Designing a minibinder for a chemoreceptor zinc-binding domain

The target, from a Pseudomonadota chemoreceptor zinc-binding domain-containing protein: MNLLDWFKYLAQGKGTAAQPSPPPPELGAVKDDAIVQGLDFSAAIEAHRKWKARLIDFIEGRSQEKLDPAVICQDDKCALGRWIYGEGKTFCGHLPKFHQLKAEHAEFHIHAAEVVQLVQKGHLDEARQSVLEGPFAQYSMKTQTSLAKLYMEMKS

The starting binder, 88 residues long: ERAALLRALREIPREIARAFRRASSPEEFVRLARRIRRKYLEDNDGEFSPSSRGLIRYAIYMSALAQLRKRATPREARAVAMEVMLPQ

Folding the sequences together gives this model.
Amino acid sequence: MNLLDWFKYLAQGKGTAAQPSPPPPELGAVKDDAIVQGLDFSAAIEAHRKWKARLIDFIEGRSQEKLDPAVICQDDKCALGRWIYGEGKTFCGHLPKFHQLKAEHAEFHIHAAEVVQLVQKGHLDEARQSVLEGPFAQYSMKTQTSLAKLYMEMKS
Amino acid sequence: ERAALLRALREIPREIARAFRRASSPEEFVRLARRIRRKYLEDNDGEFSPSSRGLIRYAIYMSALAQLRKRATPREARAVAMEVMLPQ
């Protein structure tokens, strides 16, 4: 195997498009107090959007929070996660958009945990890149977008 | 479940490293690593709680990333490791 060819193959970006995109218009359709089937979709979107500021404060040393990647990677501990593995599964488990949300939310927690681990290892530039333009940013937006899309499907 | 989780967390890095050594391309590595993901998260039919599945997902992702960083930039390695975690 030629090492240069392996890296050229990776550099072609096959199977990955990691660029940030503008917020989808669907987010504006989810208004305050958007409760459907036991989940407040507006609150869930807001809670996940706030993670960006939380992680930036952690990266920059403005936070005294003790963050543990092993806890953060568990996608069943937040309100959305409890809904996904509880009432959401019961009421929405037949919907493809529910399973897309579940998968993207799980990835969101993986990349949030990775950011914390990068900070603990002193790799602050990598942590910043993930939060601002990289994997965390992508899955934060995908989770918020999928919440909005699921909400609109359930209301229709 | 605790003993099965600890065995999984011990074995996943070893299985991923073996897959990386055997792969001749990133696509082959993704296929091999996805087989490991299915073994622990799909073929066991509910052996693990959601919390344990989160830990297993994290172990698979971070193990793949650690191997890929040996031959790729952090950005490239993350792109391939993310593909391992995505459904087919």

The site is mostly helical. The binder's third helix runs from a polar target loop, Q74 to K77, across a largely nonpolar patch of P69, A70, C73, I110 and A113, toward the acidic E114 and E126. Its fourth helix reaches target P135 and Y139, and binder P26 meets W6 near the target's N-terminus. Every structure and every change in binding described here comes from computation, and none has been checked by experiment.

Each mutant is compared with the parent, the best design so far. Substitutions are always in the binder, and the residues they contact are the target's.

1. What do S49T and Y58F do together? S49, in a loop, has no lasting contact; Y58, in helix 3, lies against P69, C73, I110 and A113 and hydrogen-bonds to Q117. Prediction: affinity is far lower. No reliable binding mode emerges. Phenylalanine lacks the hydroxyl and threonine could strain the loop, but this pair cannot separate the two effects.

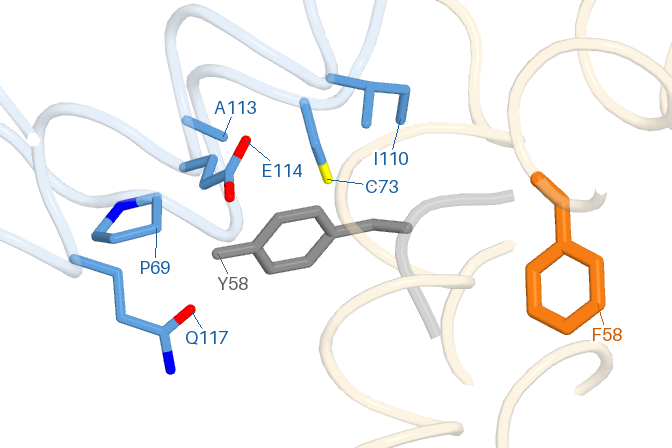
Y58F laid onto the parent's pose near P69, C73, I110 and Q117, with the old side chain gray, the new one orange and target residues blue. Throughout, dashed lines are the polar contacts of just the one model drawn; the description keeps to bonds found in a majority of the models.

2. How about Y58A with P74V? Y58 covers the nonpolar patch, and P74, in helix 4, rests against E126. Prediction: the pair is expected to destabilize the complex severely. The binder cannot be placed with confidence. Alanine probably leaves the patch uncovered, though losing the proline may also matter.

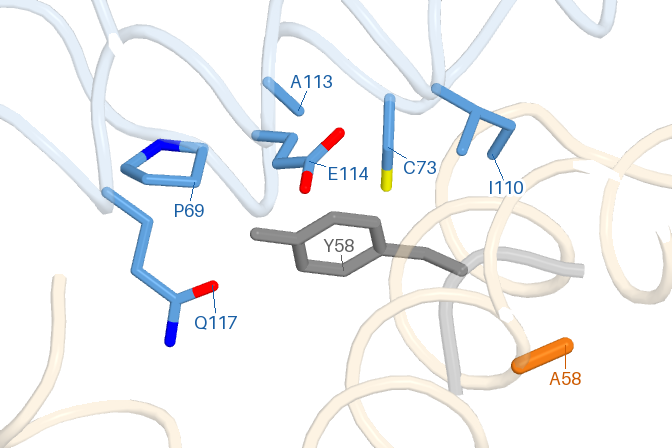
Y58A on the parent's pose, near P69, C73, I110 and A113.

3. What follows from R10E and S52Q? Neither R10 in helix 1 nor S52 in helix 3 keeps a contact with the target. Prediction: computed affinity is much higher, and this mutant becomes the parent. The binder repositions, yet neither new side chain engages the target. The contacts do not explain the gain; an effect on the binder's own helices is possible.

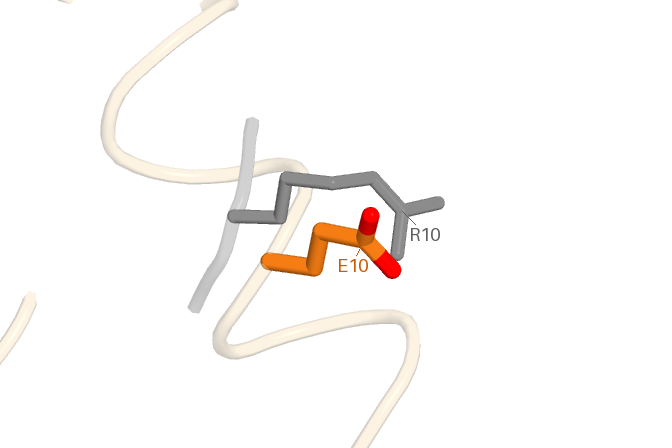
R10E, with no target residue near enough to draw.

4. What if Y58F comes with I36V? I36, in helix 2, is clear of the target, while Y58 still holds the patch and Q117. Prediction: affinity is essentially unchanged, so the parent stays. F58 keeps the nonpolar contacts without the Q117 bond, V36 touches nothing, and binder E27 now meets Y9. In this parent the hydroxyl appears dispensable.

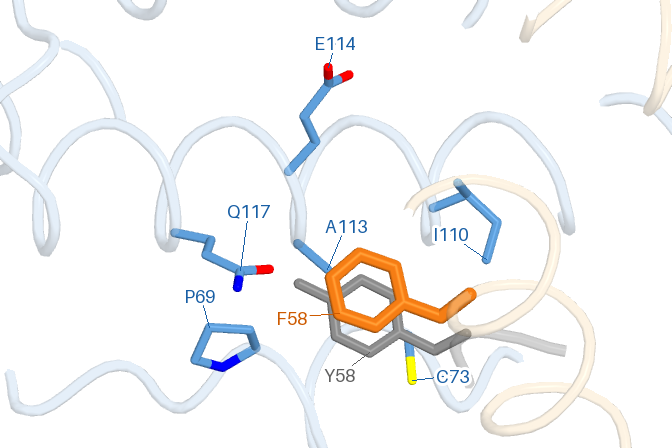
Y58F beside P69, C73, I110, A113 and Q117.

5. Where do S51I, A77F and M85R lead? S51, in helix 3, touches Q74 and hydrogen-bonds to D76 and K77. In helix 4, A77 has no regular partner and M85 grazes E107. Prediction: the modelled complex is strongly destabilized. Its geometry is uncertain. Isoleucine cannot make serine's side-chain hydrogen bonds, a plausible cause, though the other substitutions also add bulk or charge.

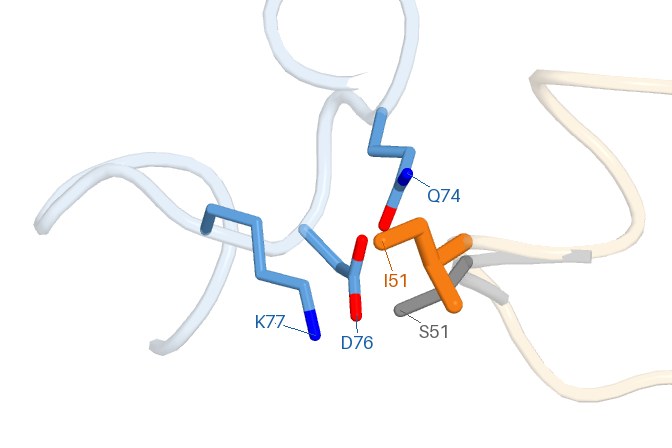
S51I on the parent's pose, beside Q74, D76 and K77.

6. And E27Q with Y61H? E27, in helix 2, has no persistent contact in the parent. Y61, in helix 3, lies along I110, H111 and E114, hydrogen-bonding to the last. Prediction: affinity falls steeply. Q27 reaches Y9, but H61 retains only I110, and as the binder moves its R78 loses a hydrogen bond to Q129. The smaller ring probably cannot span tyrosine's surface.

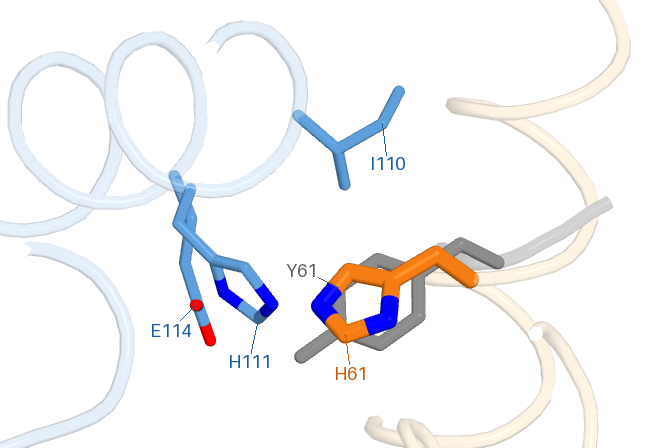
Y61H beside I110, H111 and E114.

7. What comes of R69K, V80A and M82L? R69, in helix 3, forms a salt bridge with E126. In helix 4, V80 has no firm contact and M82 touches H111 and P135. Prediction: affinity hardly changes, and the parent is kept. K69 preserves the bridge, A80 stays clear, and L82 keeps only H111. In the adjusted pose, binder R78 gains a bridge to E126. Conserving charge and nonpolar character may be enough here.

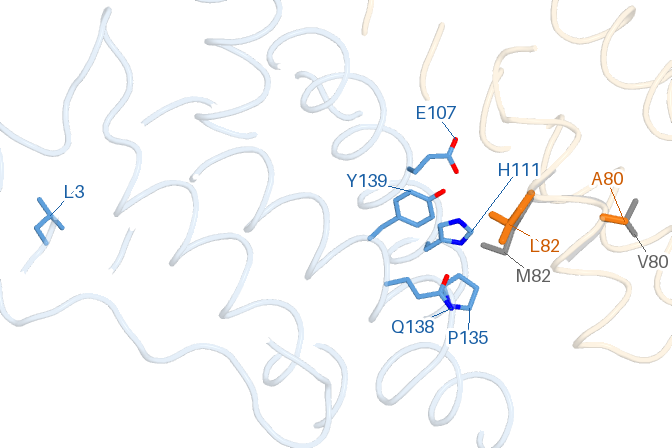
M82L and V80A, with target residues including H111, P135 and Y139.

8. How does the binder respond to R57K and A77N? R57, in helix 3, pairs with D75 and leans on A106; A77 has no partner. Prediction: these substitutions are computed to destabilize the complex greatly. No dependable pose results. Lysine keeps the charge but may lack arginine's reach and bonding geometry, or asparagine may weaken helix 4.

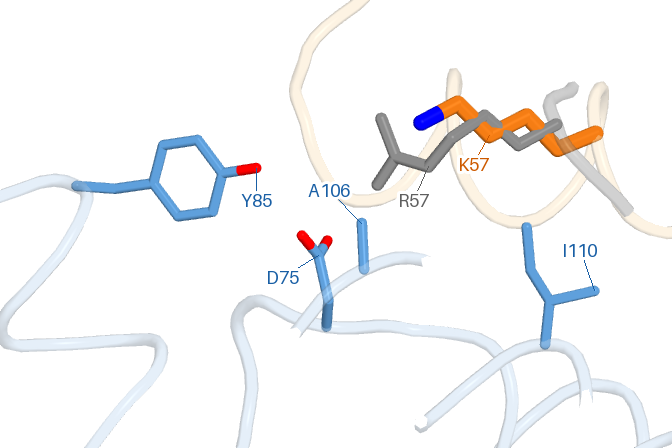
R57K near D75, A106 and I110.

9. What about R78M, A79V and E83R, all in helix 4? R78 bridges to E114, hydrogen-bonds to Q129 and touches P135; the other two make no sustained contact. Prediction: affinity is much lower. The model settles on no clear arrangement. Removing a positive charge beside acidic residues is a likely cost, but it is not tested alone.

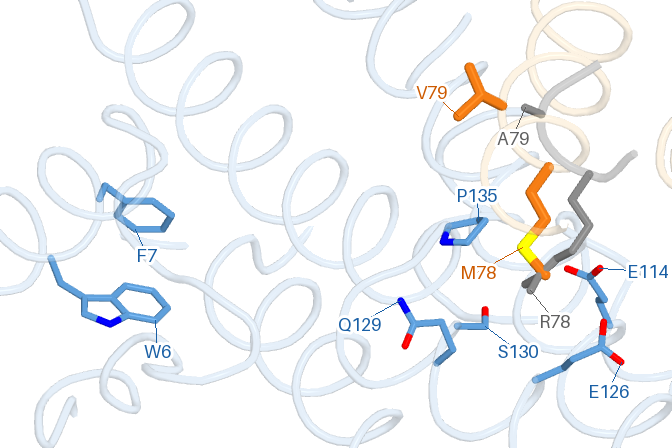
R78M and A79V, with target residues including E114, E126, Q129 and P135.

10. What happens with Y61Q, E76M and L86S? Y61 spans I110, H111 and E114, while E76 in helix 4 brushes F7 and L86 in the tail brushes Y139. Prediction: a large drop in affinity. The binder's placement is unresolved. Glutamine can hydrogen-bond but offers no ring, so, as with histidine, lost coverage may be responsible.

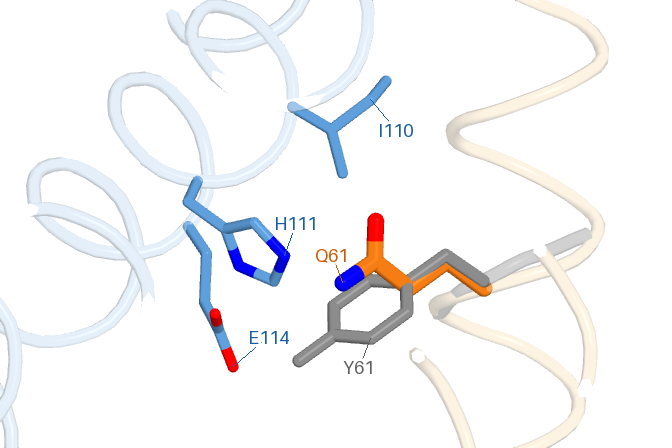
Y61Q on the parent's pose, beside I110, H111 and E114.

11. What is the effect of G54D, R78K and M82F? G54, in helix 3, lightly touches C73 and I110. R78 holds E114, Q129 and P135, and M82 meets H111 and P135. Prediction: the complex is expected to be far less stable. No trustworthy pose is found. Aspartate may put charge into a tight nonpolar space, although the shorter lysine or bulkier phenylalanine could also be at fault.

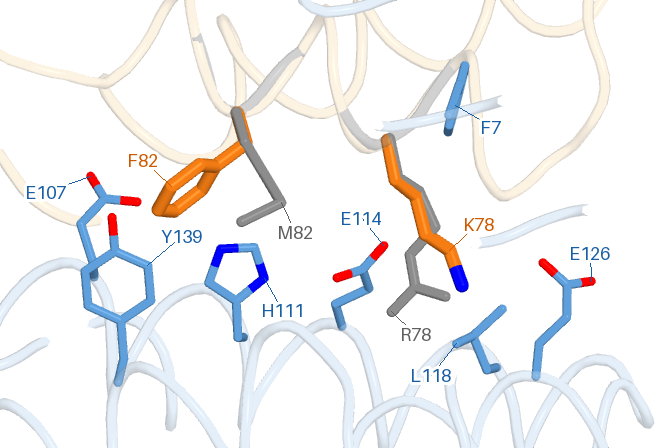
R78K and M82F on the parent's pose, near H111, E114, E126 and Y139.

12. How do E27D and P74E fare? E27 has no settled contact, and P74 sits against E126. Prediction: affinity is far lower. D27 remains unengaged, while E74 touches E126 and brings its negative charge close to both E114 and E126. The binder shifts and its R69 loses the E126 bridge. Repulsion is the likely reason.

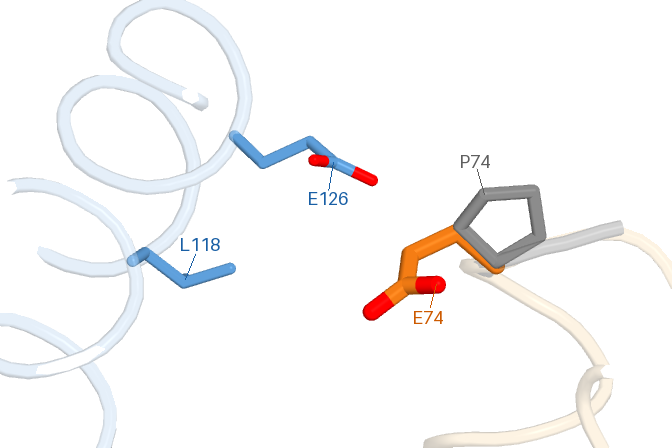
P74E beside L118 and E126.

13. What if Y58F is joined by L65V and M85G? Y58 holds the patch and Q117, L65 in helix 3 skims E114, and M85 skims E107. Prediction: the trio is computed to stabilize the complex, and this mutant becomes the parent. F58 keeps the patch without the Q117 bond; V65 and G85 remain marginal contacts. The binder resettles, its L86 meeting Y139 and its R78 exchanging Q129 for a bridge to E126. Smaller side chains may allow a closer fit, but no single substitution can be credited.

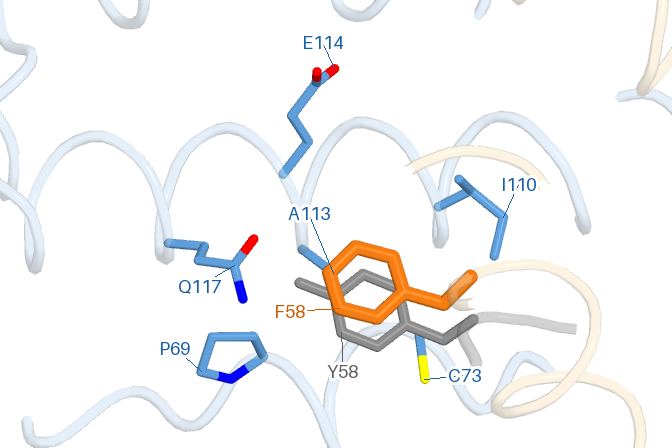
Y58F beside P69, C73, I110, A113 and Q117.

14. What do Y61F and V80I bring? Y61 covers I110, H111 and E114 and hydrogen-bonds to E114; V80 now touches L10. Prediction: affinity is lower. F61 keeps the surface contacts but not the hydrogen bond, and I80 leaves L10. In the altered pose, binder F58 touches Q117 and R78 lies against E126. Either lost interaction could account for the decline.

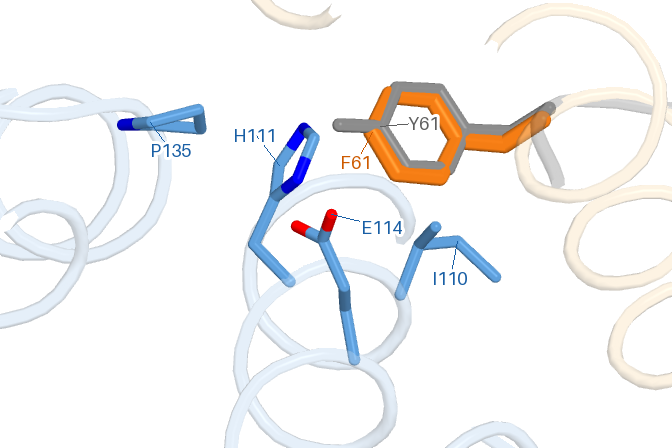
Y61F near I110, H111 and E114.

15. Where do P26I, S51D and R75Q take us? P26, in helix 2, rests on W6 and Y9. S51 hydrogen-bonds to Q74, D76 and K77, and R75, in helix 4, pairs with E133. Prediction: the modelled complex is severely destabilized. No convincing pose remains. Aspartate may be repelled by D76 and glutamine cannot form the salt bridge, so several causes are plausible.

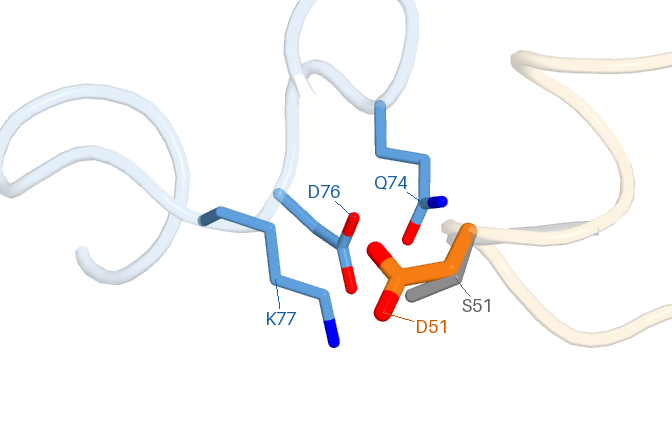
S51D on the parent's pose, beside Q74, D76 and K77.

16. And P26T with S51F? Again P26 meets W6 and Y9, and S51 bonds to the target loop. Prediction: affinity drops sharply. Where the binder sits is unclear. A large nonpolar ring seems ill suited to serine's small polar niche, though the proline is lost too.

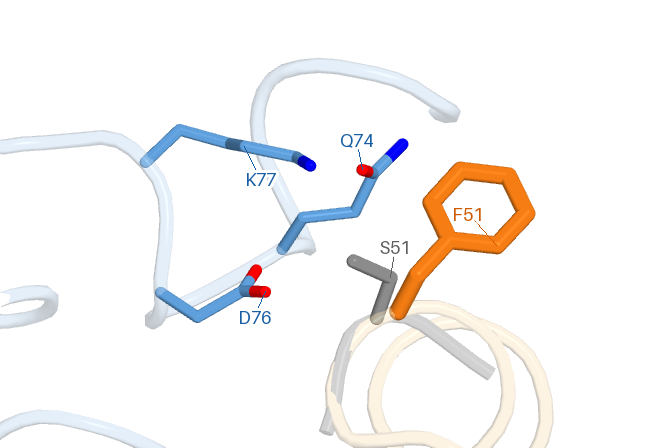
S51F beside Q74, D76 and K77.

17. What results from S51Q, G54P and Q88R? S51 bonds to Q74, D76 and K77, G54 grazes C73 and I110, and the terminal Q88 hydrogen-bonds to Y139. Prediction: much lower affinity. Q51 bonds only to D76, P54 presses against C73 and Q74, and R88 disengages. The displaced binder gains contacts from R78 to L118 and M82 to Q138, but P50 leaves D76 and Y85, and L55 leaves C73. A longer side chain and a proline within the helix probably unseat this end of helix 3.

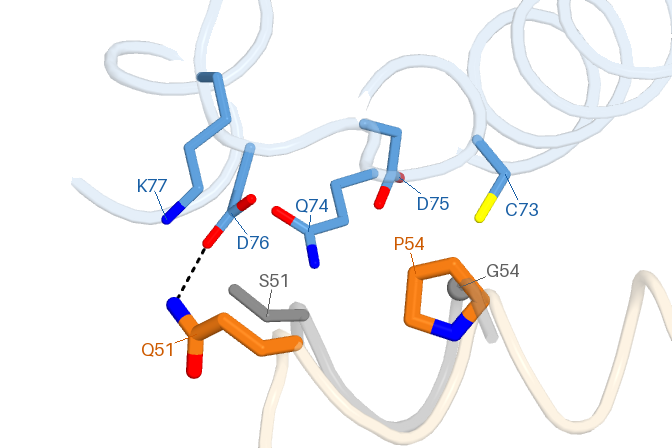
S51Q and G54P near C73, Q74, D76 and K77.

18. What do P26D, Y61F and P74F do together? P26 touches W6 and Y9, Y61 covers I110, H111 and E114 with a hydrogen bond to E114, and P74 meets E126. Prediction: the combination is expected to destabilize the complex. D26 loses its partners, F61 keeps its surface without the bond, and F74 touches L118 and E126. As the binder moves, its R75 pairs with E126 and S51 gains a backbone hydrogen bond to D76. However, M62 leaves E114, and the R69–E126 and R78–E114 bridges break. These losses appear to outweigh the gains.

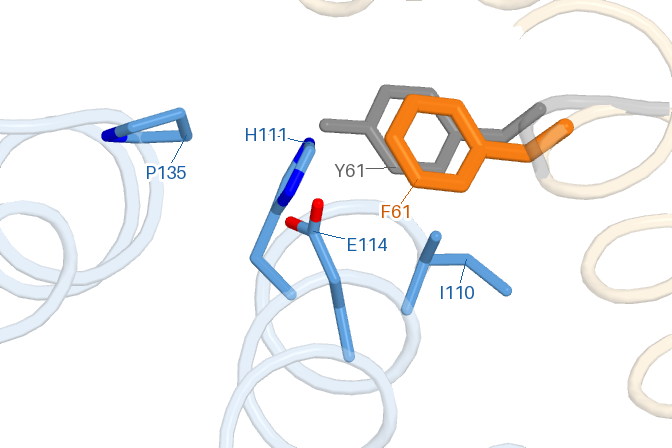
Y61F near I110, H111, E114 and P135.

The best design is mutant 13, which carries R10E, S52Q, Y58F, L65V and M85G. Its predicted affinity is far higher than the starting binder's, and its interface is modelled with confidence.

Its sequence: ERAALLRALEEIPREIARAFRRASSPEEFVRLARRIRRKYLEDNDGEFSPSQRGLIRFAIYMSAVAQLRKRATPREARAVAMEVGLPQ

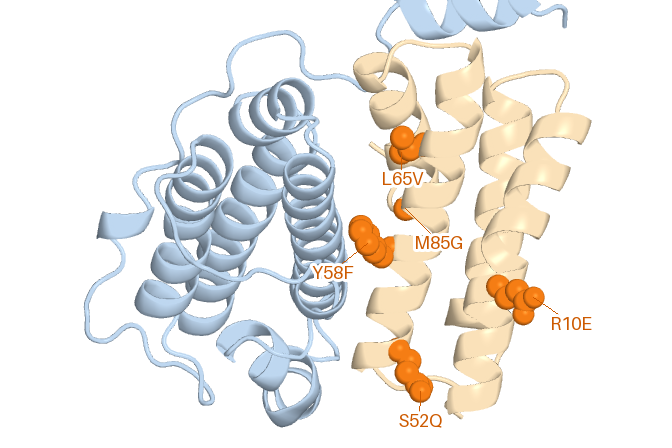
The final complex, with the target pale blue, the binder pale orange and the side chains that differ from the start as orange spheres.

What does this target want? Since substitutions always came in groups, each preference is an inference. The predictions favor a binder whose third helix carries a small hydrogen-bonding serine at 51 for the Q74–K77 loop, glycine at 54, and arginine at 57 for D75. They favor an aromatic ring at 58 over the nonpolar patch, with the hydroxyl optional, and tyrosine at 61, where the hydroxyl reaches E114.

Around target E114, E126 and E133, the predictions favor positive charge: arginine at binder positions 75 and 78, and arginine or lysine at 69. The edges suit proline at 26 and 74 and methionine or leucine at 82. Changes with little or no direct contact, at 10, 52, 65 and 85, accompany the predicted gains. The things to avoid are bulk or negative charge at 51, aspartate or proline at 54, loss of the large rings at 58 and 61, and an acidic side chain at 74.